# Side-chain requirements of a minibinder against BetI

The target is BetI, an HTH-type transcriptional regulator from Pseudomonas: MPKVGMQEIRRKQLVEATLTLIGEQGMAGTSMAQVSARAGLANGIVHHYFSDKNALLEATLRELNKRINAEIFARLRMSATPAERVLAFVDGNVSALNLTRDNVAAWLAFWAQVPQSPKLQRVQNIVARRSHSLLFHALSKSMDKATAHSKAQMIAIFIDGLWLRAAVDCNPDTIDDSRRLAYEFLNNVLGYDLEA

The starting design is a helical minibinder of 88 residues: MSLKKLKTPSAQLILLVSKIQEVVDKHPELSKDFKEEAEKIEKEGVSAEEALKKYKKFIEEQIEKYKGSEDLKKAVEEIYEALKELQS

Structure prediction before any mutation:
């Protein structure tokens, strides 16, 4: 009988341990051995799944992006109008389940590696393109395509800025304010009437 | 152009879910009950209006359930007040 489910469980355990360790001690302070130990797995098991720290970081980021998308899609299922779909995207990104100390630290570690890694740059480009496409298609229902394109870029950049600020401020108040700031931004850019 | 379209039941539900997640993150004791109720409401496939009514009733029940814990009662009351503000 194939053991596919057990291998996926072990990959997720290693990814979760990586998120926690990056949040506690940063990327530079995180070793492959520490990740195996934190996951409760045999020493060296991480090397069976990942060739090096960058491969582990890439997998960790892909899993984190899946979690971000899960909160977005949960909200999209509630939405009926293009404006509600924009809200779904923004609110999902800044949800308490996503915008956390460990998650923003992982994104910061990823962004620091992107300029030096064509492989990670491709991952970043895919993530950015999917975000833009969702926003652009929703916005273009109520405005011309050039304006929708520009506003989709503004919203995506603003969210990245919230994540970056949360990661570098190391201040829980920055995270706590992020939903309020995101709604205020949408009000200012799109004329929405949101209250946090 | 009027953009009050984000005062719809769907927008209220989105914002309520986010408020619930915020409060539950700070008070993990609430997590199981709210997660189970959210999953139940989603599986029912009801309208946003009906979902909001179900959440309101559930939140009221949780206030009563936690009346013996001032901390948890206040946490659930924060969600209730947010719901009232969304619908005002």

The binder's second helix lies across a hydrophobic patch formed by target M78, L87 and Y183 and bordered by the charged target residues E71, R75, D91 and R179. Its first helix meets the target's C-terminal loop around Y192 and L194, and the link between these helices passes target E84.

Every structure and effect described here comes from computational prediction, not from measurement. Mutations are always in the binder, and each variant is built from and compared with the best design so far.

## 1. A11E/Q21E

In helix 2, A11 grazes target E84 and L87, while Q21 hydrogen-bonds to target E71 and R75 and rests against L97. With both changed to glutamate, the modelled interaction gets much weaker. No reliable binding pose emerges. Repulsion from target E84 or E71 is plausible, but the two mutations' effects cannot be separated.

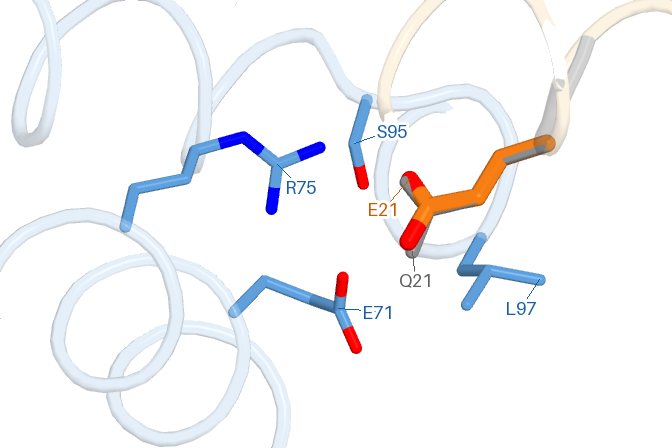
Q21E overlaid on the earlier pose, with the old side chain gray, the new one orange, and target E71, R75, S95 and L97 blue. Dashes in these pictures mark polar contacts in a single prediction; the description keeps to bonds found in a majority of the models.

## 2. L3M/I14V/L15R

L3 in helix 1 touches target G191 and Y192. In helix 2, I14 sits among target R75, M78, L87 and D91, and L15 meets target L87 and Y183. The modelled interface deteriorates sharply, leaving the binder's placement uncertain. Shortening one hydrophobic side chain and charging its neighbour may spoil the packing around target L87.

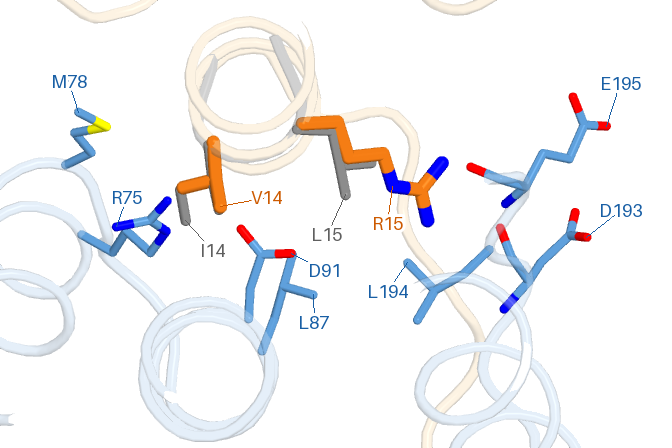
I14V and L15R on the earlier pose, near target R75, M78, L87 and L194.

## 3. I14M

Methionine replaces the branched isoleucine lying against target M78 and L87. This alone makes the modelled interaction far weaker. New contacts cannot be assigned, but since both residues are hydrophobic, shape probably matters here.

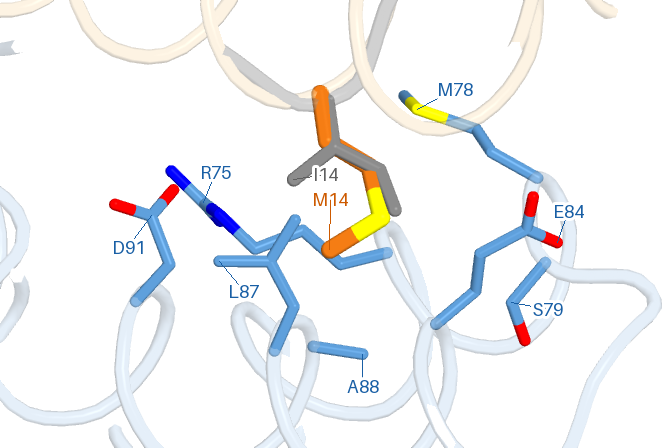
I14M on the earlier pose, among target R75, M78, L87 and D91.

## 4. T8Y/S18Q

The loop residue T8 hydrogen-bonds to target E84, and S18 in helix 2 bonds to target R75 and D91 while touching R179. Enlarging both causes a large deterioration of the modelled interface, with no dependable pose. Glutamine may be too long for serine's bonding geometry, although the tyrosine could equally be responsible.

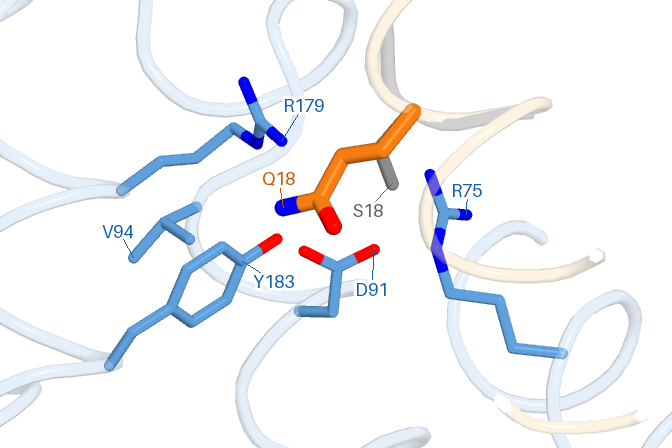
S18Q on the earlier pose, beside target R75, D91 and R179.

## 5. V17E

V17, in helix 2, leans on target M78. With glutamate here, the modelled interaction weakens greatly. The complex is not confidently predicted, and a likely reason is that a carboxylate makes a poor partner for nonpolar methionine.

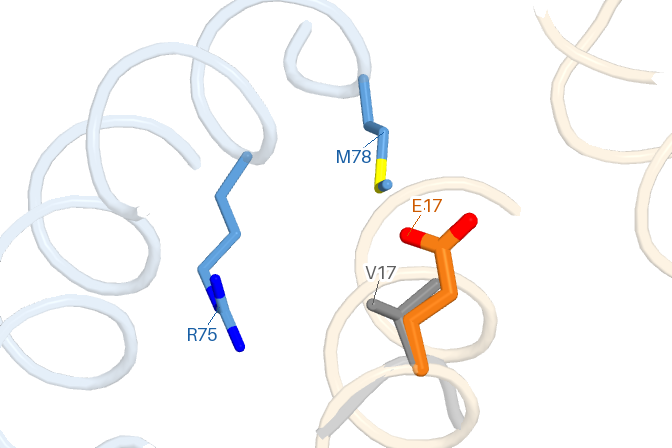
V17E on the earlier pose, with target R75 and M78.

## 6. L6F

L6 in helix 1 nestles among target A83, Y192 and L194. Substituting phenylalanine makes the modelled interface much worse. No trustworthy contacts remain to inspect, but the rigid ring may not fit the space that leucine occupies.

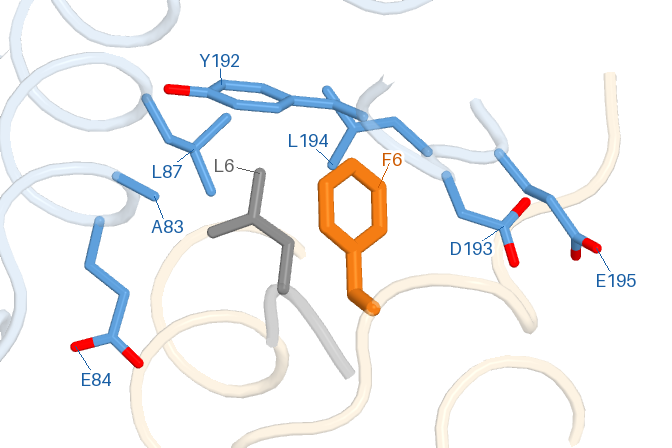
L6F on the earlier pose, near target A83, Y192 and L194.

## 7. K5N/V17M/S18K

K5 in helix 1 has no consistent partner, whereas V17 touches target M78 and S18 bonds to target R75 and D91. The modelled interaction becomes far weaker and the pose uncertain. Lysine at position 18 could crowd and repel target R75 and R179, though the other mutations may contribute.

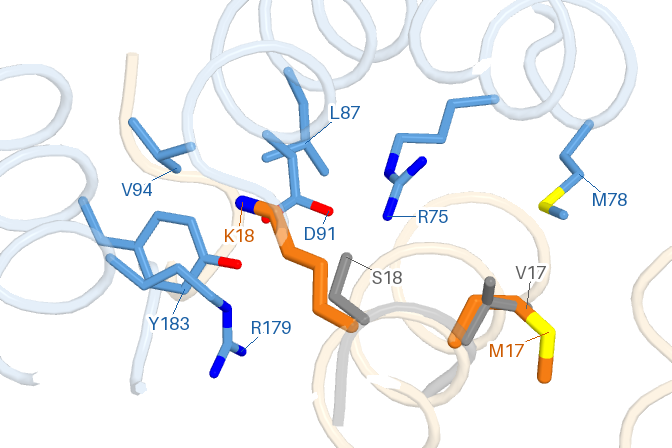
S18K and V17M on the earlier pose, with target R75, M78, D91 and R179.

## 8. L6I

The leucine facing target A83, Y192 and L194 becomes its isomer, isoleucine. The modelled interface deteriorates severely, without a reliable pose. Size and hydrophobicity are conserved, which suggests that branching nearer the backbone disturbs the packing or the helix.

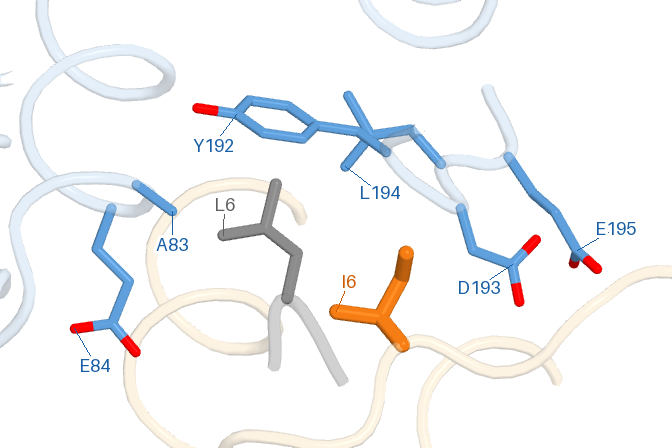
L6I on the earlier pose, beside target A83, Y192 and L194.

## 9. E85K

This mutation reverses the charge of E85, a helix 5 residue with no persistent target contact. The modelled interaction gets stronger, and E85K is carried forward. K85 only brushes target E195 and A196, so direct contacts explain little. A positive charge may simply suit the target's acidic C-terminal end better.

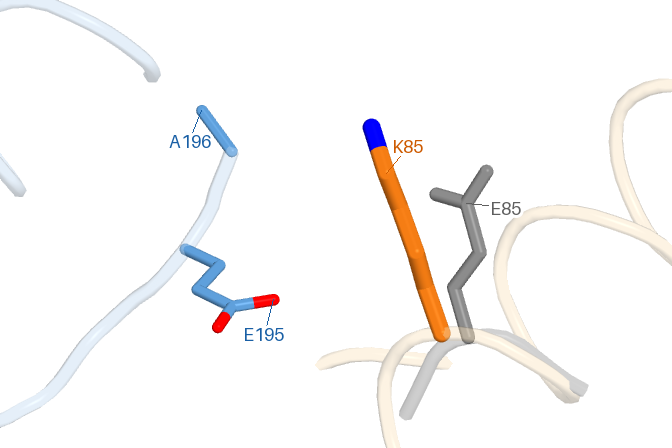
E85K with target E195 and A196.

## 10. L3K/T8D/Q21E

In the best design so far, L3 has no steady partner, T8 bonds to target E84, and Q21 bonds to target E71, R75 and S95 while touching L97. The three mutations leave the modelled interaction much weaker and the binder without a clear placement. New carboxylates near target E84 and E71 may be repelled, but no mutation is isolated.

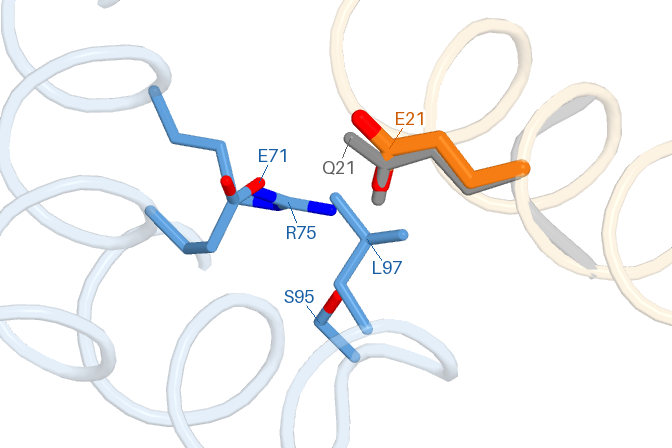
Q21E on the earlier pose, among target E71, R75, S95 and L97.

## 11. A11S/D25V/K57E

In helix 2, A11 lightly touches target E84 and L87, and D25 skims target A96. K57 in helix 4 makes no regular contact. The modelled interface deteriorates greatly, and no pose is dependable. Such sparse contacts do not explain the loss, which might instead involve the binder's own fold.

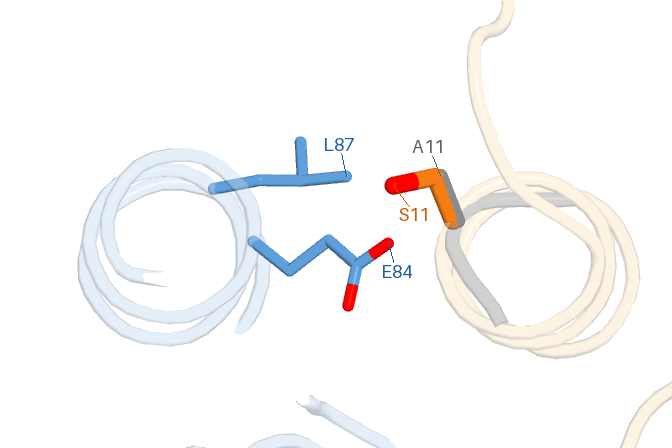
A11S on the earlier pose, with target E84 and L87.

## 12. K4R/L6N

In helix 1, K4 just reaches target D193, while L6 now contacts target A83, E84, L87, Y192 and L194. A far weaker modelled interaction results, with unresolved contacts. Polar asparagine in a largely hydrophobic pocket is the likelier cause, given the other results at position 6, although K4R is not tested alone.

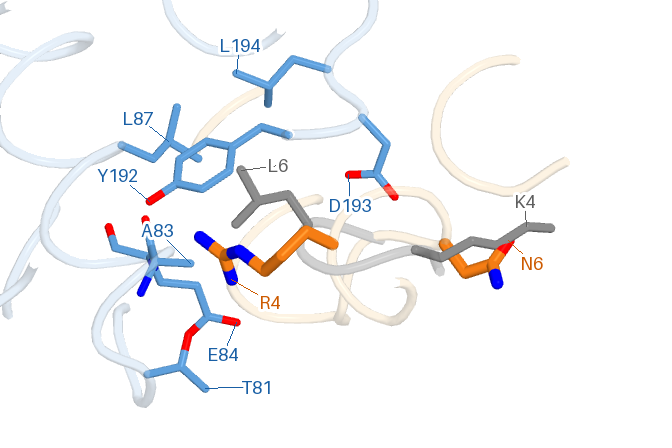
L6N and K4R on the earlier pose, near target A83, Y192, D193 and L194.

## 13. T8Y

Tyrosine replaces the loop threonine that bonds to target E84, this time without accompanying mutations. The modelled interface gets much worse. With no credible pose, the cause is uncertain: the bulky ring may disrupt the loop's approach to target E84 without supplying a replacement bond.

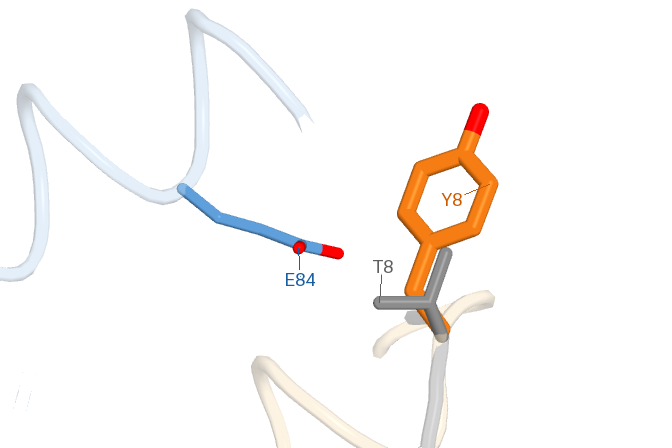
T8Y on the earlier pose, beside target E84.

## 14. Q21E/A82Y

Q21 bonds to target E71, R75 and S95, whereas binder A82, in helix 5, has no stable target contact. The modelled interface improves, and both mutations join E85K in the best design so far.

E21 forms a salt bridge with target R75 and keeps the contacts with target S95 and L97, but lies near the like charge of target E71. Binder Y82 rests against target E195 and A196 and hydrogen-bonds to the E195 backbone, while binder K85 gains a salt bridge to that glutamate. This added hold on the target's tail may outweigh a mixed change at position 21, though neither mutation is isolated.

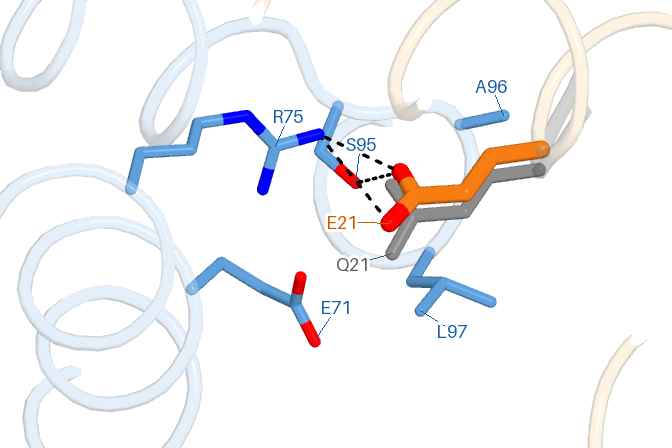
Q21E with target E71, R75, S95, A96 and L97.

## 15. L3N/T8K/E21Q

L3 lacks a steady contact, T8 bonds to target E84, and E21, which reverts to glutamine, pairs with target R75 close to target E71. The modelled interaction strengthens, and all three mutations are kept.

N3 now touches target D193, and K8 lies against target T81. Q21 bonds to target E71, R75 and S95, presumably relieving repulsion. Position 8 gives up its bond to target E84, but binder S10 and the backbone of binder A11 take over, with S10 releasing the backbone of target M78. This compensation may explain why threonine is dispensable here, although credit belongs to the combination.

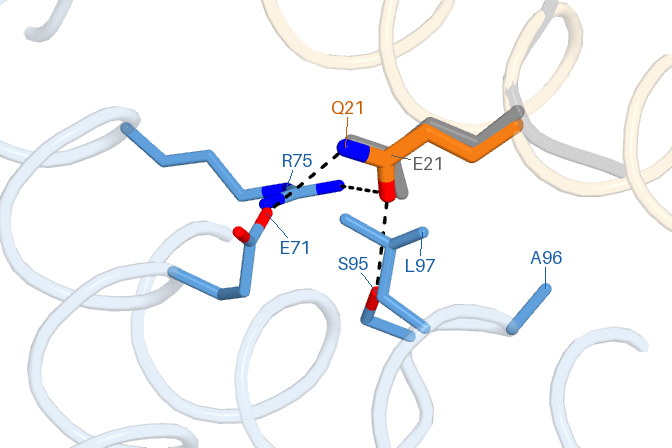
E21Q with target E71, R75, S95, A96 and L97.

## What the target favors

The best design overall carries L3N/T8K/A82Y/E85K, and its confidently modelled interface is far better than that of the start: MSNKKLKKPSAQLILLVSKIQEVVDKHPELSKDFKEEAEKIEKEGVSAEEALKKYKKFIEEQIEKYKGSEDLKKAVEEIYEYLKKLQS

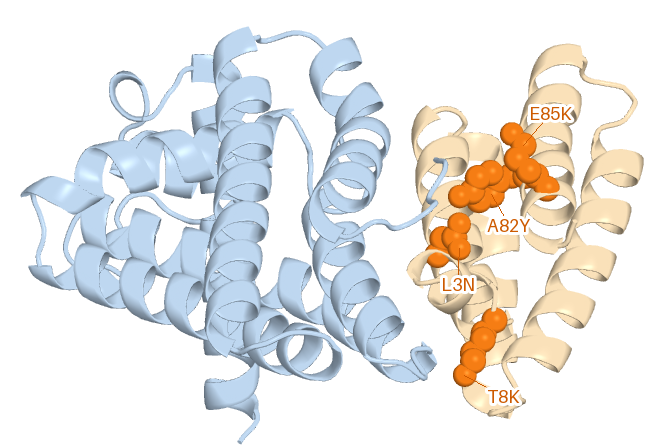
The final complex, with the target pale blue, the binder pale orange and side chains that differ from the start as orange spheres.

The predictions favor a closely fitted hydrophobic centre: leucine at binder position 6 against target A83, Y192 and L194, isoleucine at 14 against target M78 and L87, and valine at 17 on target M78. Binder L13 and L15 extend this surface, though neither is tested alone.

At the polar edge, the models favor a small serine at 18 for target R75 and D91, and glutamine at 21, where glutamate is tolerated in one combination. Binder E22 and E42 pair with target R179 and R77, respectively. Lysine at 85 and tyrosine at 82 engage target E195, while threonine at 8, or lysine alongside N3 and Q21, leaves target E84 hydrogen-bonded to the binder.

The predictions most clearly disfavor reshaping binder positions 6 and 14, even conservatively, and placing glutamate at 17 or tyrosine at 8. More tentatively, because the evidence comes from combined mutations, they argue against replacing alanine at 11, charging position 15 or lengthening the side chain at 18.